Scientist: The residue that stands out at this site is a phenylalanine, on a helix crowded with arginines. The target is the ribonuclease P protein component from a Chloroflexota bacterium, and the binder is an antibody Fv, numbered sequentially along each chain.

Target: MLPKRHRLTRSQDFTRARRFGRSSGSTLIALYLLPVRSSDIRIGFSVSKKIGKATIRNRVKRRMREAVRCHLPKLKPGQDLVFIARPAAAQASYGDLAEAIAHLLRRRGALVERMERAPNA

Starting antibody: VH: QVQLVQSGGEVKKPGASVKVSCKASGYTFDDHDLSWVRQAPGQGLEWMGWIHPLIGETNYEQKFQGRVTMTTDTSTGTAYMELRSLTSDDTAVYYCARDGLPGPWSDPGESDAVWGQGTTVTVSS VL: DIQLTQSPDSLAVSLGERATINCKSSQSLYYSNIGKNALAWYQQKPGQPPKLLIYWASTRASGVPDRFSGSGSGTDFTLTISSLQAEDVAVYYCQQDGGDLYTFGGGTKVDIK

Modelled complex:
Amino acid sequence: MLPKRHRLTRSQDFTRARRFGRSSGSTLIALYLLPVRSSDIRIGFSVSKKIGKATIRNRVKRRMREAVRCHLPKLKPGQDLVFIARPAAAQASYGDLAEAIAHLLRRRGALVERMERAPNA
Amino acid sequence: QVQLVQSGGEVKKPGASVKVSCKASGYTFDDHDLSWVRQAPGQGLEWMGWIHPLIGETNYEQKFQGRVTMTTDTSTGTAYMELRSLTSDDTAVYYCARDGLPGPWSDPGESDAVWGQGTTVTVSS
Amino acid sequence: DIQLTQSPDSLAVSLGERATINCKSSQSLYYSNIGKNALAWYQQKPGQPPKLLIYWASTRASGVPDRFSGSGSGTDFTLTISSLQAEDVAVYYCQQDGGDLYTFGGGTKVDIK
């Protein structure tokens, strides 16, 4: 579960991220990344109603949330991120979802650079 | 070469319904909101609503709540707008539009605004 | 509900002269998260769909001549055509695009005097 300060909750913020953010997609997940002026990191999740029943949609949503949570310490500040599960995500393993999320975050430059370069010691 | 191509004009009687189609090409259809906007003869532009094809979410202007249904067929990249219980006040050109504001991070000079050619719907007794 | 009021309703301007169109919003269009105003300007010629001219209040869209400029912030916005050309005869609309609902201004018809 994401901390409350990191949750994107308002409908208009989802719409703005989808419309004004940079999009990136895989067969499983679409990502919209909107840079913002604050230092906040806010993350929202949606699933296609075409995925299936509410129980399936809720399961997929929870899995995406968990996969993103593992990256939270490395996310750049000042971004709104919206992840939307495509219908194929209903049949995907957790590992496939997590790999898709990691790939999308990297492709959009959503993660801070690795620290191993900083210590030239 | 992003394109939105709409179905042909229609003449309807009051009380009927109309369903306008909008075929998209040249972009990832599922990932962008698509809006419907109408314009009565000699009048300004009136936003009706949008649909996000991937999540199936819709948002309709209050005036159209209960009379409009927006749908998509993602296998063909086609959006539909159905307006029911037509009156003469619904005589207009109906446009589909992919959301037109480029993000603040878009490349300079890149435009995301795409409009269909319009579909004339005439409602007459 | 955000209401947009355009003025004037129509405008006649000699070729080469400045045309100025105003748009007033009932609520601020400033989106502090991105530091920009969610206001766009469209041009519409007879028989054609609208064409985006300006977004984020002041950024010209691709292919739009530099004689078109947008300014303003918060609730008051202006579209300026610095030197009107014959091809600029059209109706101009402002549009707010700040979230779940979109609205258009009533339009301003620009003609050659």

Colleague: That is target F20, which heavy L101, heavy P104 and light W56 lie against. Its neighbours R18 and R19 form salt bridges with heavy D33 and light D97, respectively. The structures and binding changes here all come from computation, not measurement.

Scientist: What does light D100P do?

Colleague: The mutant is predicted to bind worse. This CDR-L3 aspartate only grazes target T15, and with proline there is no reliable pose to inspect. Proline may distort the loop, or the negative charge may be missed beside so basic a surface.

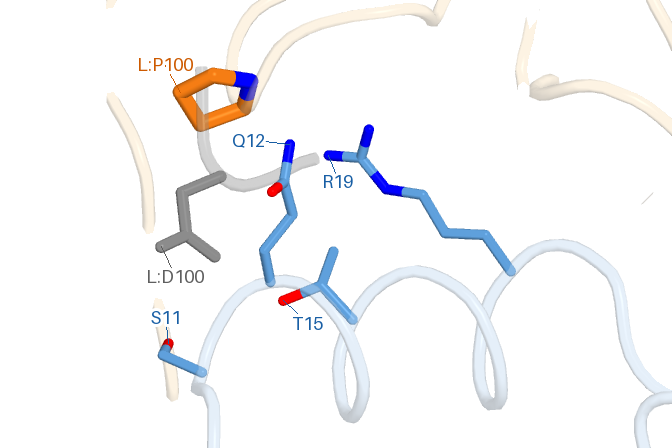
Light D100P with target S11, Q12, T15 and R19, showing the old side chain in gray, the new one in orange and target residues in blue. Dashes in these pictures mark polar contacts in a single prediction; the text goes by what most predictions agree on, which may be fewer bonds.

Scientist: And heavy S111D together with light G35K?

Colleague: The predicted effect is strongly negative. Heavy S111, in CDR-H3, has no lasting target contact, while light G35, in CDR-L1, brushes target R37. The mutant cannot be placed confidently. Lysine beside arginine could be repulsive, but the blame cannot be divided between the changes.

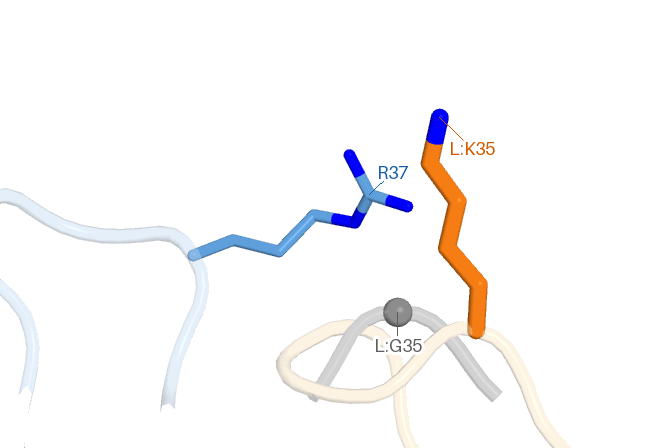
Light G35K with target R37.

Scientist: What about light I34D, also in CDR-L1?

Colleague: It is expected to be a much weaker binder. The isoleucine rests against L34 on a target strand, and the aspartate mutant has no dependable pose. I infer that this spot needs a nonpolar partner, however basic its surroundings.

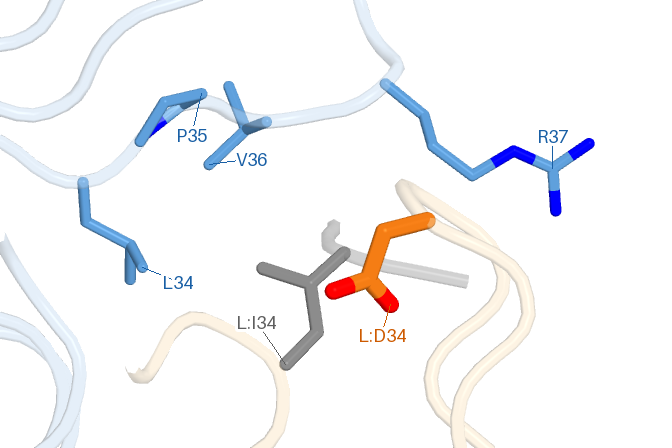
Light I34D, laid onto the earlier design's pose, with target L34, P35, V36 and R37.

Scientist: How does light Y31H fare in the same loop?

Colleague: It is superior by the score and becomes the incumbent. Tyrosine lies against target R16, whereas histidine settles against F20. Heavy I55 also gains contact with target R18. The smaller ring may fit more easily along this helix.

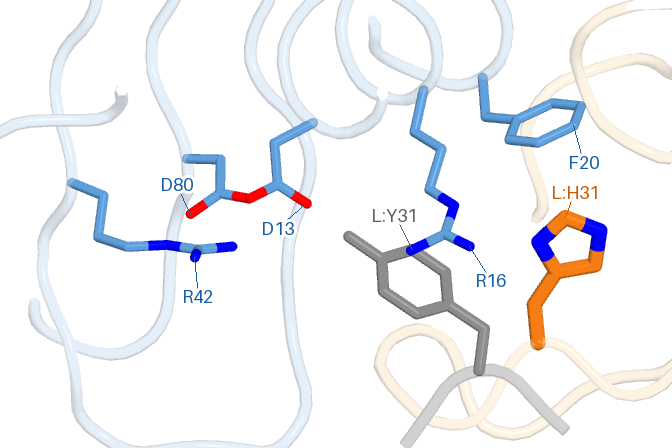
Light Y31H with target D13, R16, F20, R42 and D80.

Scientist: With that histidine in place, what does light G99T do?

Colleague: Predicted binding is about the same, so glycine stays. Either residue at this CDR-L3 position hydrogen-bonds to target R19 through its backbone, which needs no particular side chain. Heavy D99 gains a salt bridge to R19 while heavy E57 loses one to R18, and these may cancel.

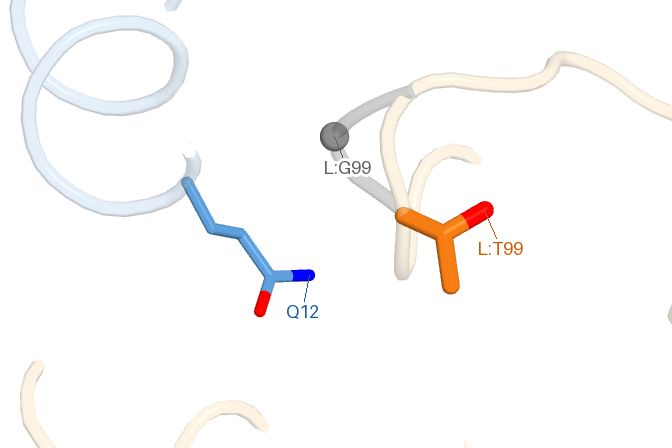
Light G99T with target Q12, the old binder laid onto the new pose.

Scientist: What happens with heavy H52E, in CDR-H2?

Colleague: The mutant is predicted to bind worse. Histidine leans on target R18 and hydrogen-bonds to target Y32. Glutamate keeps a hydrogen bond to Y32 and forms a salt bridge with R18, but the surroundings shift. Heavy L54 leaves target I84, and heavy D31 trades target Y32 and R86 for S23, R107 and R108. A charge pair apparently does not repay the loss of the ring's packing.

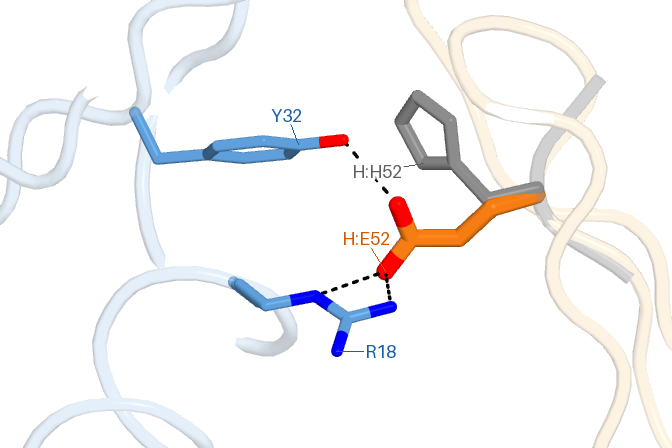
Heavy H52E with target R18 and Y32, the old binder laid onto the new pose.

Scientist: And light G35R?

Colleague: It is inferior to the incumbent by the score. Where glycine hardly reaches target R37, arginine presses against it, bringing two positive charges together. Light Y30 also loses its hydrogen bond to R37. Repulsion and crowding are both plausible causes.

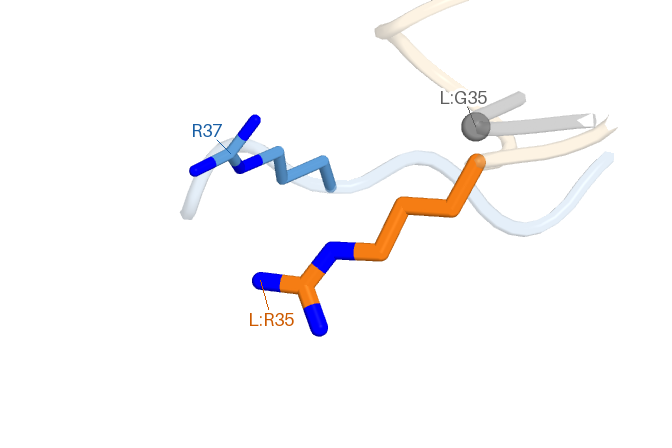
Light G35R with target R37.

Scientist: What comes of heavy W50Y?

Colleague: The predicted effect is neutral, and tryptophan is retained. In CDR-H2 it skims target R18 and R19, while tyrosine skims only R18. Light N33 gains contact with target V36, and light G99 loses its backbone bond to R19. Either aromatic ring seems adequate for such a light touch.

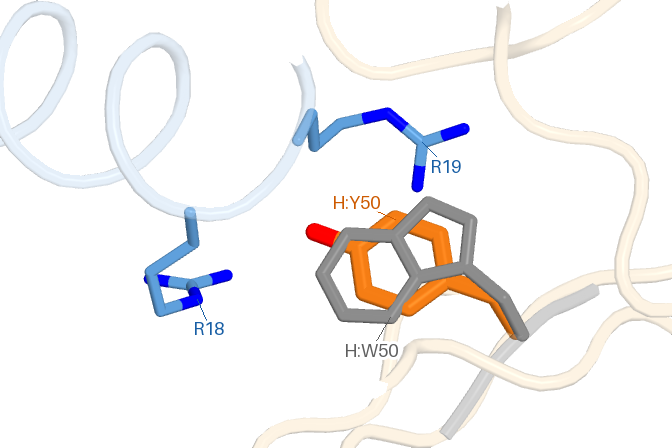
Heavy W50Y with target R18 and R19.

Scientist: How about heavy H52F?

Colleague: This mutant is expected to be a far stronger binder and takes over as the incumbent. Phenylalanine gives up the hydrogen bond to target Y32, but stays against R18 and reaches I84 on a target strand. The gain comes even though heavy I55 loses contact with R18 and I84, and heavy L54 with target R86. The space between the arginine's long side chain and the isoleucine probably suits a nonpolar ring, which would also fit the glutamate result.

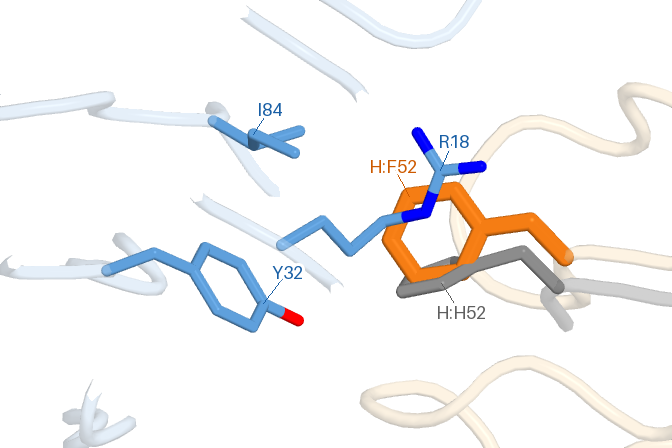
Heavy H52F with target R18, Y32 and I84.

Scientist: What does light G99T do on this background?

Colleague: Predicted binding is essentially unchanged, and the incumbent stands. Glycine now only brushes target T15 and R19, and threonine makes no consistent contact. The position appears to contribute little through its side chain.

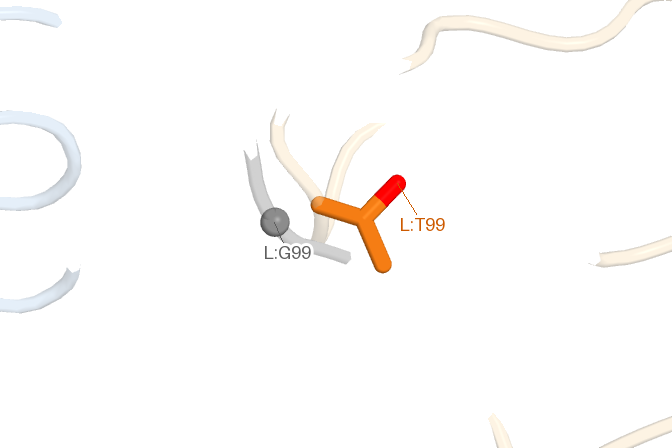
Light G99T, with no target residue near enough to be drawn.

Scientist: And heavy G56D combined with light G98L?

Colleague: The predicted effect is positive, so both changes enter the incumbent. Heavy position 56, in CDR-H2, has no steady target contact before or after. In CDR-L3, light G98 grazes target R16, whereas leucine makes a backbone hydrogen bond to it. Heavy E110 loses a salt bridge to target R22. This mutant alone cannot tell us which change helps.

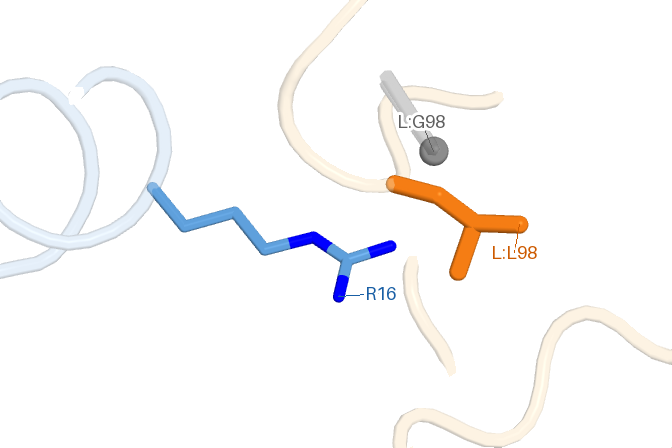
Light G98L with target R16.

Scientist: What about heavy T28S, in CDR-H1?

Colleague: It is level with the incumbent by the score, so threonine remains. Threonine just reaches target R86, and serine has no regular contact. Heavy E110 also loses a salt bridge to target R108, with no evident cost, suggesting that neither contact carries much weight.

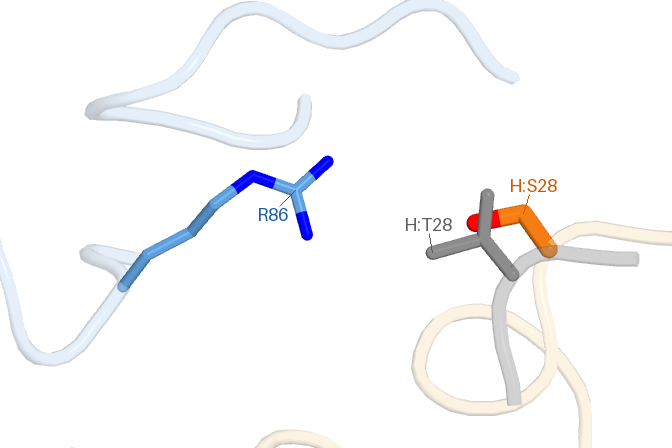
Heavy T28S with target R86.

Scientist: Suppose we reverse one of the paired changes, with light L98G?

Colleague: It is predicted to bind about as well, and the incumbent keeps leucine. Glycine makes the same backbone bond to target R16, though the bridge from heavy E110 to R108 disappears again. The leucine side chain thus looks dispensable, which points to heavy G56D as the source of the earlier gain. Contacts don't explain why, although extra negative charge near a basic target might help.

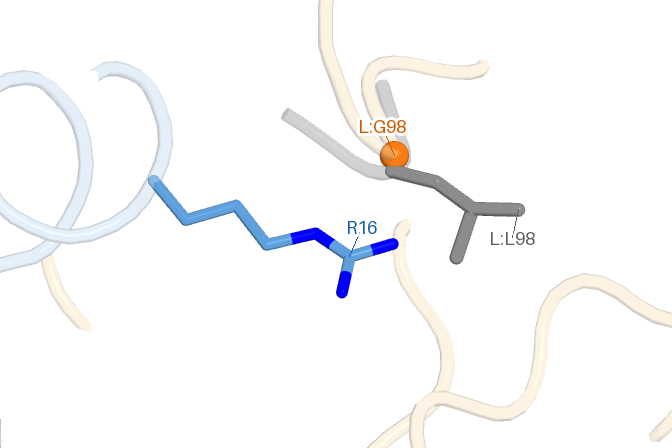
Light L98G with target R16.

Scientist: What does heavy E57D do?

Colleague: It makes no appreciable difference to predicted binding, and glutamate stays. This CDR-H2 glutamate forms a salt bridge with target R18, which the shorter aspartate scarcely reaches. Either that bridge adds little, or keeping a negative charge nearby is enough.

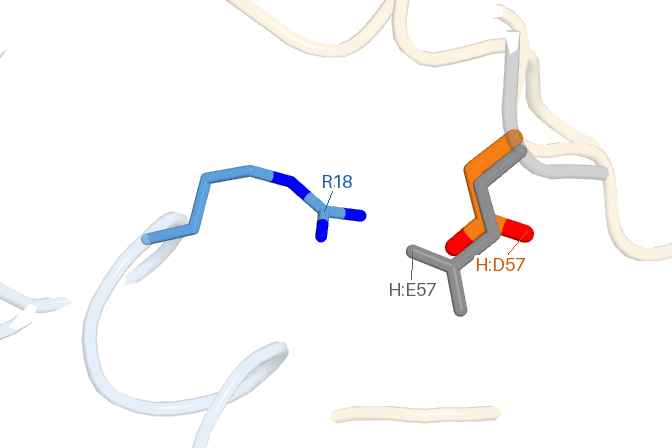
Heavy E57D with target R18.

Scientist: And light G35R on the current incumbent?

Colleague: The mutant is expected to be a weaker binder. As before, arginine turns glycine's glancing contact into a close approach to the like-charged target R37, and light Y30 loses its hydrogen bond there. The repeat supports the idea that a long, positive side chain is poorly suited here.

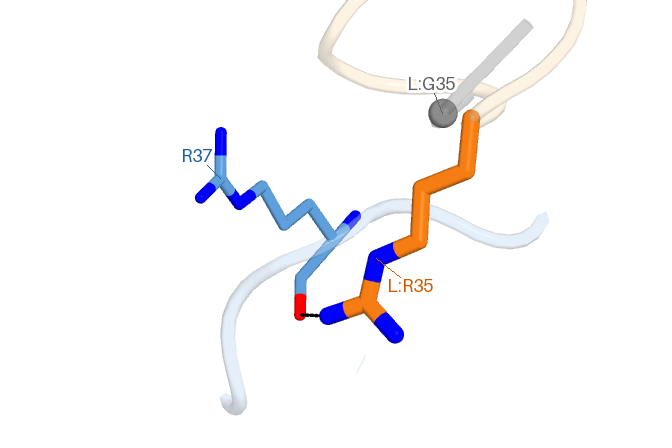
Light G35R with target R37.

Scientist: What happens with heavy F52H?

Colleague: It is predicted to bind far worse. Phenylalanine in the incumbent nestles against target R18, Y32 and I84. Histidine keeps R18 and restores the hydrogen bond to Y32, but misses I84, and heavy D33 loses its salt bridge to R18. Heavy I55 regains contact with R18 and I84, evidently without compensating. Both directions of this swap suggest that nonpolar packing is worth more here than the hydrogen bond.

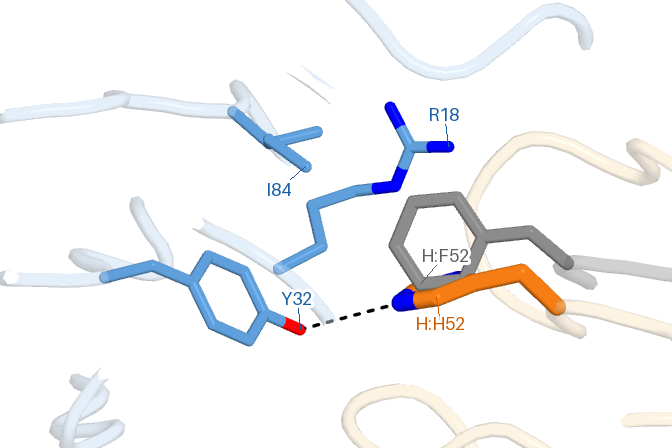
Heavy F52H with target R18, Y32 and I84.

Scientist: Which design comes out best overall?

Colleague: The incumbent, carrying heavy H52F and G56D with light Y31H and G98L. It is predicted to bind far better than the start, and its interface is modelled with confidence. In that structure, light H31 lies against target R16 and hydrogen-bonds to it, so its earlier contact with F20 is not a fixed feature.

Final antibody: VH: QVQLVQSGGEVKKPGASVKVSCKASGYTFDDHDLSWVRQAPGQGLEWMGWIFPLIDETNYEQKFQGRVTMTTDTSTGTAYMELRSLTSDDTAVYYCARDGLPGPWSDPGESDAVWGQGTTVTVSS VL: DIQLTQSPDSLAVSLGERATINCKSSQSLYHSNIGKNALAWYQQKPGQPPKLLIYWASTRASGVPDRFSGSGSGTDFTLTISSLQAEDVAVYYCQQDLGDLYTFGGGTKVDIK

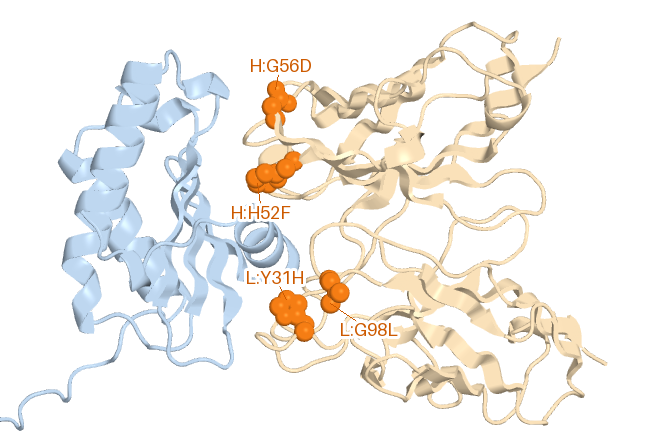
The whole final complex, with the target in pale blue, the binder in pale orange and side chains that differ from the start as orange spheres.

Scientist: So what does this target want from a binder?

Colleague: The predictions favor nonpolar packing with acidic residues around it. The clearest preference is for phenylalanine at heavy 52, against target R18, Y32 and I84. Light 34 appears to need a hydrophobic side chain for target L34 and F20, and histidine is preferred to tyrosine at light 31.

Heavy L101 and light W56 also cover F20, and heavy W105 lies on target L34 and P35. Heavy D31, heavy D33 and light D97 pair with the target's R86, R18 and R19, though these residues are untested by mutation. Aspartate at heavy 56 probably helps, while heavy 28, 50 and 57 and light 98 and 99 tolerate the alternatives tried.

The predictions argue against proline at light 100, a long positive side chain at light 35 beside target R37, and acids at heavy 52 or light 34. Even on this arginine-rich surface, they favor keeping negative charge out of the places where the binder packs against nonpolar groups.